Side chain choices in a nanobody designed against AlkB

The target is the alpha-ketoglutarate-dependent dioxygenase AlkB from an Acidobacteriota bacterium: MSHQGQLFPTEQVWPDGFVYRPDFLSRTEEAKILEQIQGEMFKAVDFHGYTAKRRAAEYGLAYDFGSQRTTATKAFPEFLLQLRAHVAAFAGLQSSELVEGMILEYPPEAPIGWHRDAPQFGVVAGISLLSSARMRLRPYSAQGKILSVTLESRSIYVLRGSARWQWQHCIAPVERLRYSIVFRTLRQKERTEGSAPA

The starting nanobody, numbered sequentially along its chain, is: QVQLQESGGGLVQAGGSLRLSCAASGNISSDDYMGWYRQAPGKEREFVAGINIDGTDYADSVKGRFTISRDNAKNTVYLQMNSLKPEDTAVYYCAAMLISEDEDYWGQGTQVTVSS

Folding the sequences together gives this model.
Amino acid sequence: MSHQGQLFPTEQVWPDGFVYRPDFLSRTEEAKILEQIQGEMFKAVDFHGYTAKRRAAEYGLAYDFGSQRTTATKAFPEFLLQLRAHVAAFAGLQSSELVEGMILEYPPEAPIGWHRDAPQFGVVAGISLLSSARMRLRPYSAQGKILSVTLESRSIYVLRGSARWQWQHCIAPVERLRYSIVFRTLRQKERTEGSAPA
Amino acid sequence: QVQLQESGGGLVQAGGSLRLSCAASGNISSDDYMGWYRQAPGKEREFVAGINIDGTDYADSVKGRFTISRDNAKNTVYLQMNSLKPEDTAVYYCAAMLISEDEDYWGQGTQVTVSS
């Protein structure tokens, strides 16, 4: 029978809505995906005269926050459709809800800075390939401890709820070439249908 | 090390505008996050707006009224505050959160007072 006089908080609590699963992909699945990635065209990420070290390939639906319209981008290739279905099942979603996909290439020393994903998206699911990276998480209020998790190759993480909206995250500079595949849903309040830009 | 210096605070009537500036010195890159936070008397510090290479983010209470921007040549972040309300009254702090460090850098704050 425990006594109440000396109870202490035991361990750091991860943000509500943060999920991490190592070994989400088999080594065979990873190898096939990595082979398919070699055929994809990556673009530089530019911001006001600065080029990030990471590069990206985008698929599916892009949401233009300023116009509140969606713009079709490249269709998902078959290997991403298969992966999307696996991710959706894991995250308790329908495949069709994962409307946006992105492959990110992180050459050695590439990071991604502190951010929350764009507000037009809802659930975020990310898969790590080839090598690991350190993900750090902080409350966006800037009050509280920074948490750290190693994103092992072949792992998946999911951000929803508090983890998605009340925490920022970053990827520390990677030591070796890494790929990540990210799928996102639309935010419930920002549903749109395809139409000509205004 | 990073040092941050805010300016541009003051007294303004409701509906008015102010522009805050935060000059940063030291080693900051566009991947690093800079932001504005505020604290009213008796309240917790709250996020207002932030910026890095990936874009901007805003608290719901200021979206559409406040705009954050960054001049990398001057190493300065700005907060344009329009349509100010009495509830915007607070000390506004500039902060920098570097990818490479666990500790954050903070300015001394600048007072914004919005009279009705």

All structures and effects on binding described here are computed predictions, and none comes from a laboratory measurement.

Trial 1 applies Y33N/L98Y to the starting design, which serves as the template until a variant outranks it. The pair ranks far worse. In the template, Tyr33 of the binder's CDR1 lies against target Trp114 and Gln168 and hydrogen bonds to the latter, while Leu98 of CDR3 only grazes target Trp114 and Arg136. The variant cannot be placed reliably on the target. Losing a ring at 33 or adding bulk at 98 could each be responsible.

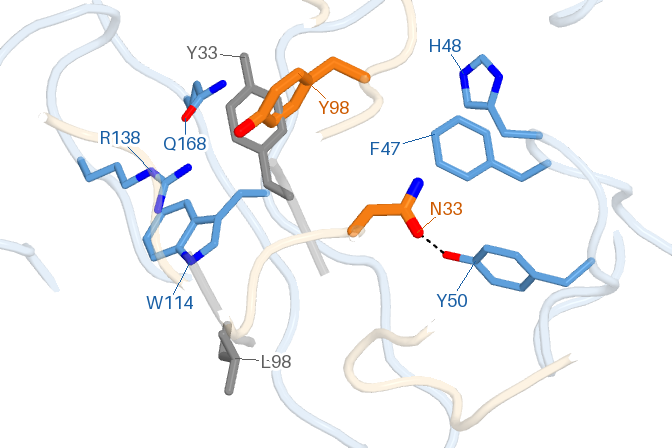
Y33N/L98Y is shown near target Tyr50, Trp114 and Gln168, with old side chains in gray, new ones in orange and target residues in blue. The close-ups each come from a single predicted structure, whose polar contacts are dashed; the text follows the consensus of the predictions, so the two can differ.

Trial 2, I53L in CDR2, ranks about the same as the template. Ile53 rests on target Tyr50, and leucine keeps that contact while also reaching target Ala52. Elsewhere, a backbone hydrogen bond from binder Arg45 to target Gln143 disappears. The site seems to accept either hydrophobic isomer, and the template stays as it is.

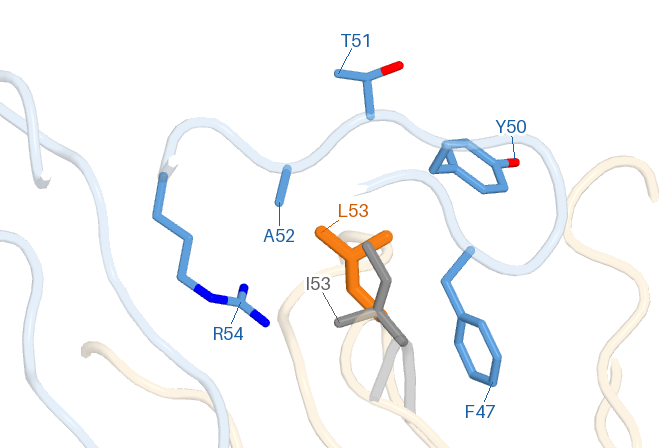
I53L is shown with target Phe47, Tyr50 and Ala52.

Trial 3 makes D104N in CDR3, and the ranking hardly moves. Asp104 forms a salt bridge with target Arg138, whereas the neutral asparagine merely brushes target Ala142. This ion pair apparently contributes little, perhaps because pairing charges also means stripping water from them. The template keeps Asp104.

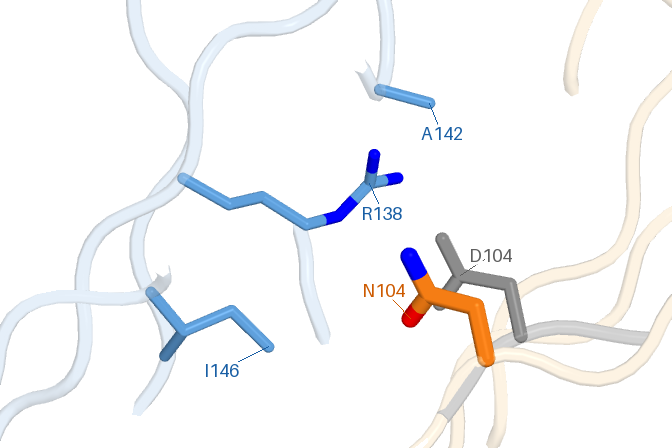
D104N is shown with target Arg138, Ala142 and Ile146.

Trial 4 combines D57Y in CDR2 with D104Y and ranks far worse. The binder's aspartates pair with target Arg116 and Arg138, respectively, and with tyrosines in their place the model finds no dependable arrangement. Since the charge at 104 is dispensable in trial 3, likelier causes are the lost charge at 57 or the bulk of either ring. Both mutations are dropped.

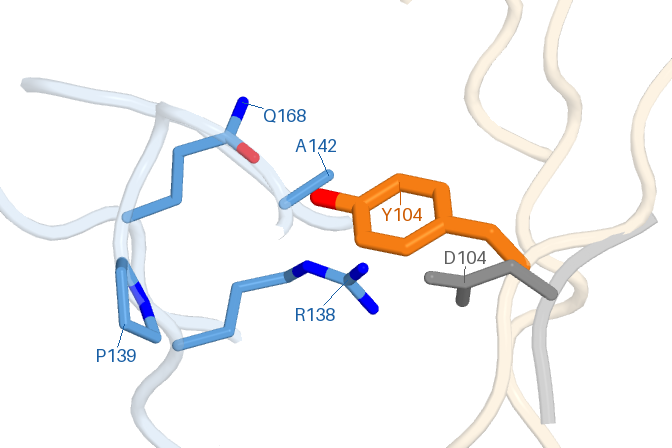
D104Y, laid onto the template's pose, is shown with target Arg138, Pro139, Ala142 and Gln168.

In trial 5, L98T/I99R ranks far worse and is discarded. Binder Leu98 has only glancing contacts, but its CDR3 neighbor Ile99 nestles against target Pro111, Gly113 and Pro173 while its backbone hydrogen bonds to target Arg136. The variant has no trustworthy placement. An arginine plausibly suits this largely nonpolar patch poorly, especially beside a target arginine, although the threonine may share the blame.

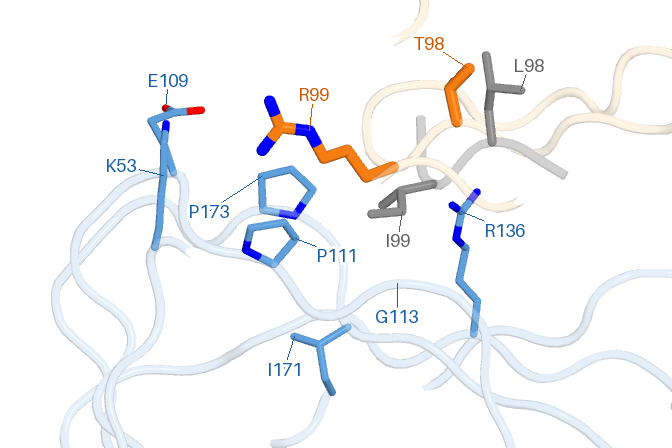
L98T/I99R is shown with target Pro111, Gly113, Arg136 and Pro173.

Trial 6, S30I/G55F, ranks better and becomes the template. In CDR1, Ile30 lies on target Tyr50, as serine did. In CDR2, Gly55 scarcely reaches target Phe47, whereas Phe55 settles against target Phe65, Ile112 and His115. Binder Asp31 also gains contact with target Pro111. A ring covering hydrophobic surface that glycine leaves open is an attractive explanation, but this trial alone cannot divide the credit.

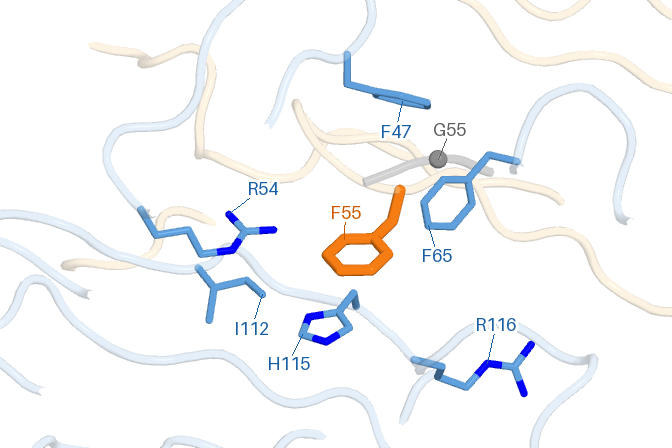
G55F is shown with target Phe47, Phe65, Ile112 and His115.

Trial 7 introduces T56Q/D102W, and the result ranks worse. Neither threonine nor glutamine at CDR2 position 56 holds a persistent target contact here. In CDR3, Asp102 forms a salt bridge with target Arg136, which tryptophan exchanges for packing against target Arg136, Ile146 and Ser148. The added surface may not repay the lost charge pairing, though an effect of Gln56 cannot be excluded. Neither mutation is kept.

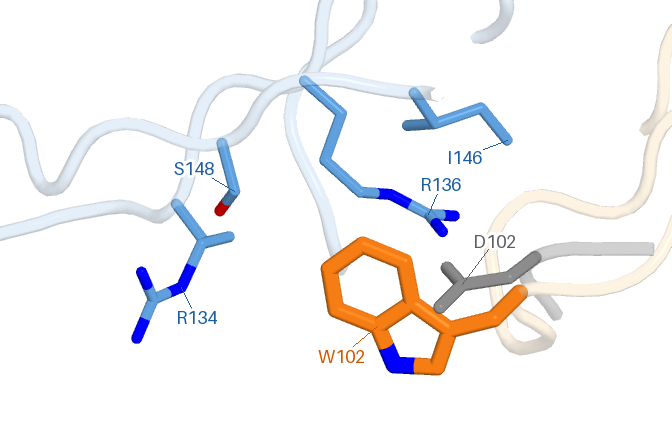
D102W is shown with target Arg136, Ile146 and Ser148.

With E101K in trial 8, the design ranks level with the template. This CDR3 residue hydrogen bonds to target Arg136 through its backbone, and lysine does so just as glutamate does. A main chain contact can survive a side chain swap, which probably explains why even a charge reversal is tolerated. Glu101 stays.

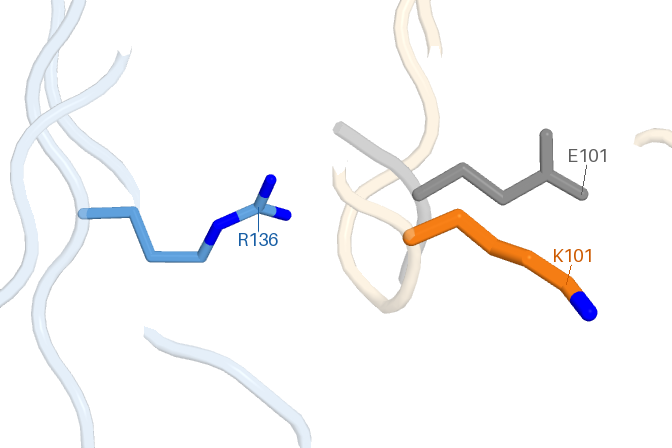
E101K is shown with target Arg136.

Trial 9 makes Y33F/I53L, which ranks better, so both mutations join the template. Binder Phe33 keeps the packing against target Trp114 and Gln168 but gives up tyrosine's hydrogen bond. At binder position 53, both isoleucine and leucine now touch target Tyr50 and Ala52. Because I53L alone is neutral in trial 2, Y33F is the likelier contributor, although that comparison used an earlier template. The hydroxyl appears unnecessary, but the contacts do not show why removing it would help.

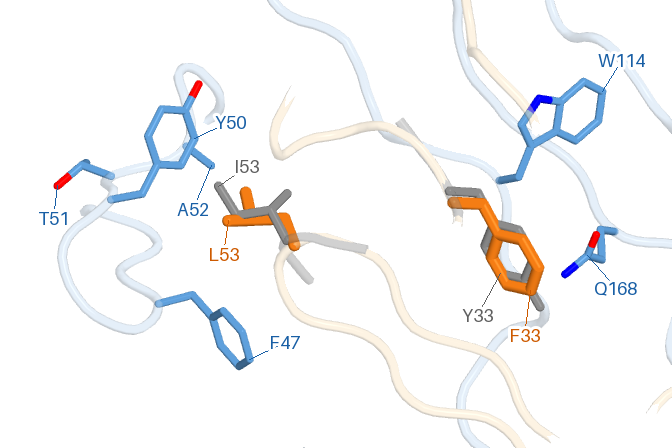
Y33F/I53L is shown with target Tyr50, Ala52, Trp114 and Gln168.

Trial 10, N52S in CDR2, ranks better and is carried forward. Asn52 hydrogen bonds to the backbone of target Trp114. Serine preserves that bond and also fits against target Gly113. A shorter polar side chain may let the binder sit more snugly on this target loop while still satisfying its backbone.

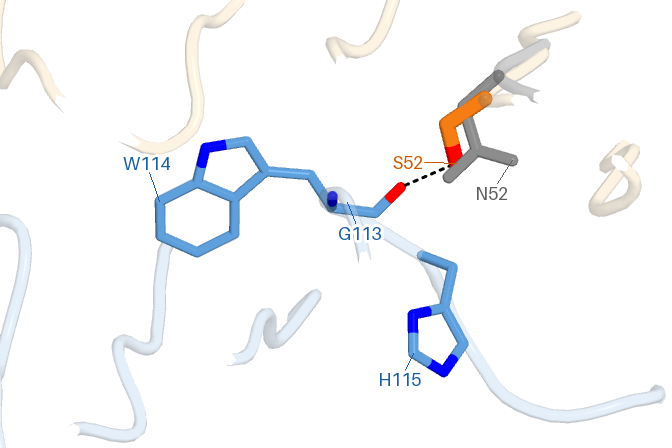
N52S is shown with target Gly113, Trp114 and His115.

Trial 11 tests M97E in CDR3, and it ranks worse. Met97 lies against target Arg138. Glutamate retains that contact and adds a salt bridge to it, packing against target Trp114 and a hydrogen bond to target Gln168. Binder Asp57 also gains a hydrogen bond to target Tyr140. These gains do not explain the outcome. One possibility is that partly burying a carboxylate costs more than its new partners return. The template retains methionine.

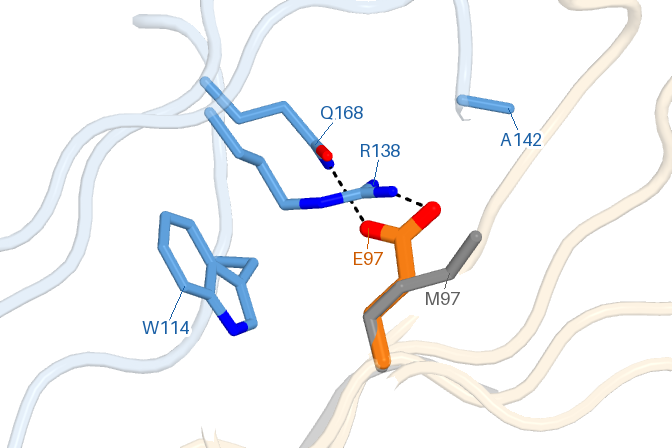
M97E is shown with target Trp114, Arg138 and Gln168.

Trial 12 is the reversion I30S, which leaves the ranking essentially unchanged. Binder Ile30 rests on target Tyr50, while serine now only skims it. That packing seems to matter little, which points to Phe55 as the main source of the gain in trial 6. Ile30 remains in the template.

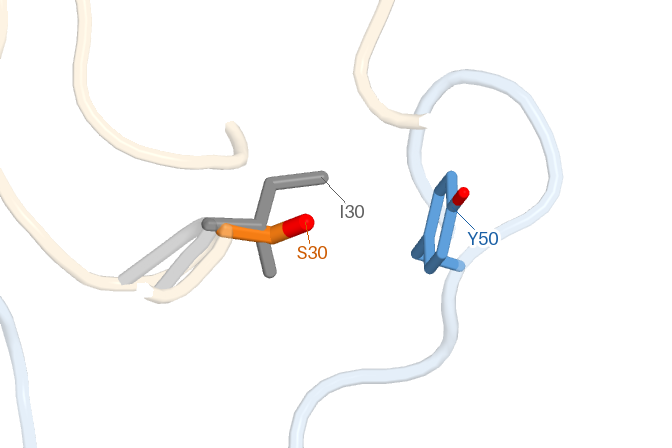
I30S is shown with target Tyr50.

In trial 13, L98T on its own ranks worse and is set aside. In the current template the backbone of binder Leu98 hydrogen bonds to target Trp114, and threonine keeps this bond, so the contacts offer no explanation. Leucine may help shape CDR3 in a way that a small, beta-branched residue cannot. The result also cautions against blaming trial 5 entirely on I99R.

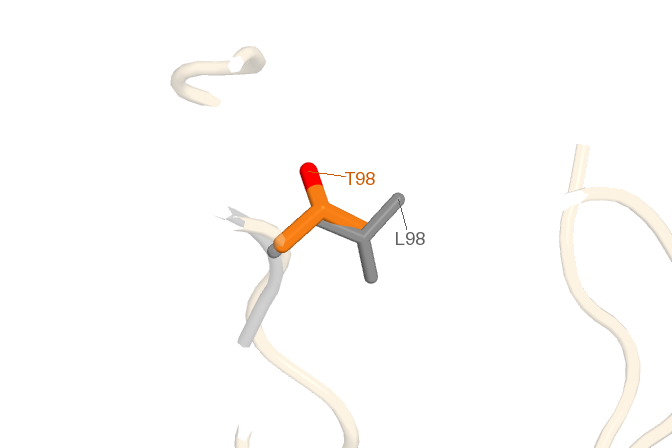
L98T is shown with no target residue near enough to be drawn.

Trial 14 pairs two CDR1 mutations, I30L/F33L, and ranks far worse. Leu30 still lies on target Tyr50. Leu33 keeps contact with target Trp114 but loses target Gln168, while binder Ile99 picks up target Cys170. Given the tolerance of position 30 in trial 12, the missing ring at 33 is the stronger suspect, since leucine offers no broad, flat face to span its neighbors. The template is unchanged.

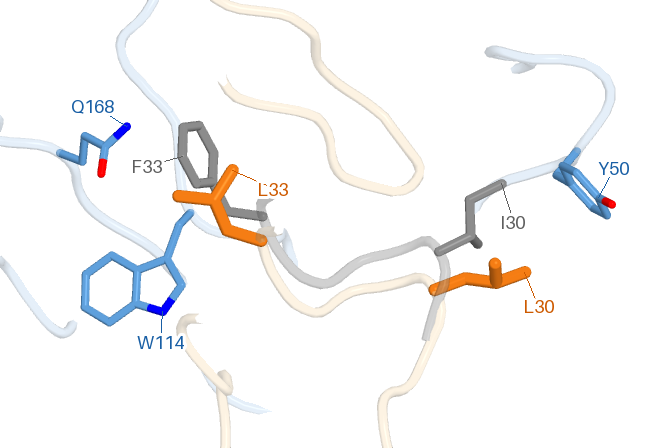
I30L/F33L is shown with target Tyr50, Trp114 and Gln168.

Trial 15, F55R/I99E, ranks far worse and is rejected. In the template, binder Phe55 sits among target Arg54, Phe65, Ile112 and His115, and binder Ile99 covers target Pro111 and Gly113. No reliable complex is predicted for the variant. Both mutations put charge where nonpolar side chains pack, and Arg55 might also be repelled by target Arg54, but their separate effects are unknown.

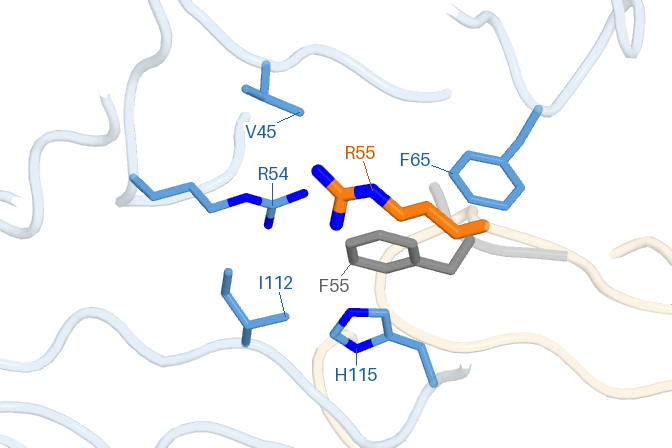
F55R, laid onto the template's pose, is shown with target Arg54, Phe65, Ile112 and His115.

Trial 16 makes I30L/T56I, which ranks on a par with the template and is not adopted. Binder Leu30 maintains the contact with target Tyr50. Binder Thr56 by now hydrogen bonds to the backbone of target Phe65, and isoleucine trades this for a light touch on target Phe65 and Gly66, apparently at little cost. That Leu30 is tolerated here strengthens the case against F33L in trial 14.

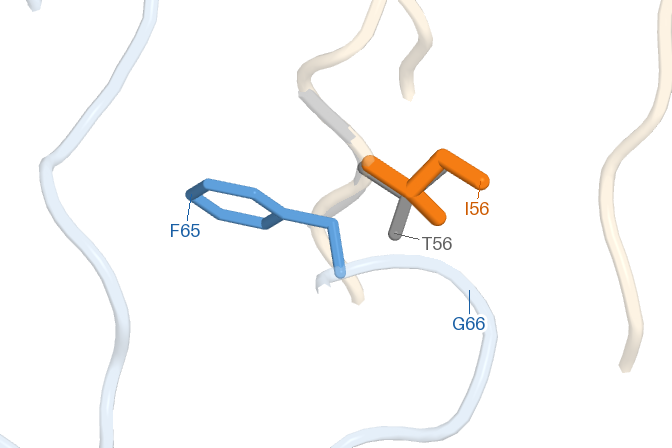
T56I is shown with target Phe65 and Gly66.

The best design overall is the template established in trial 10, carrying S30I/Y33F/N52S/I53L/G55F. It ranks far better than the start, and its interface is predicted with confidence. Its sequence is: QVQLQESGGGLVQAGGSLRLSCAASGNISIDDFMGWYRQAPGKEREFVAGISLDFTDYADSVKGRFTISRDNAKNTVYLQMNSLKPEDTAVYYCAAMLISEDEDYWGQGTQVTVSS

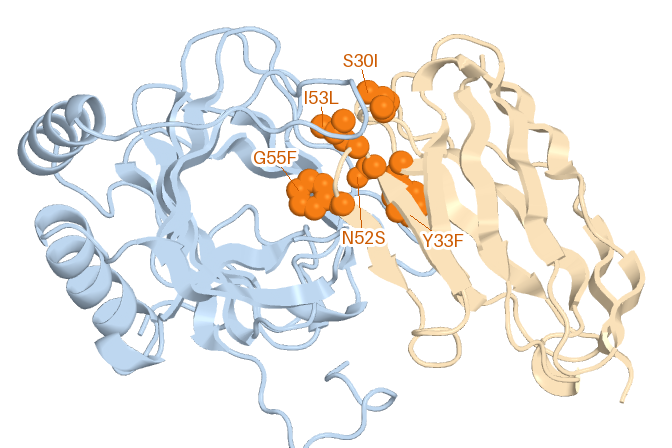
The final complex is shown with the target in pale blue, the binder in pale orange and the side chains that differ from the start as orange spheres.

Against this target, the predictions favor aromatic rings at binder positions 33 and 55: one phenylalanine against target Trp114 and Gln168, and another against target Phe65, Ile112 and His115. They prefer a small hydrogen bonding serine at 52, beside target Gly113 and Trp114, and accept leucine or isoleucine at 53. In CDR3 they favor nonpolar Met97 and Leu98, and probably Ile99, which is changed only in pairs. Binder Asp57 and Asp102, facing target Arg116 and Arg136, appear worth keeping on similarly paired evidence.

Binder positions 30 and 101 look permissive, and isoleucine at 56 and asparagine at 104 are tolerated. The changes to avoid, as far as predicted binding goes, are removing the ring at 33, placing threonine at 98 or glutamate at 97, and probably introducing charge at 55 or 99 or replacing the arginine-facing aspartates with bulky aromatics.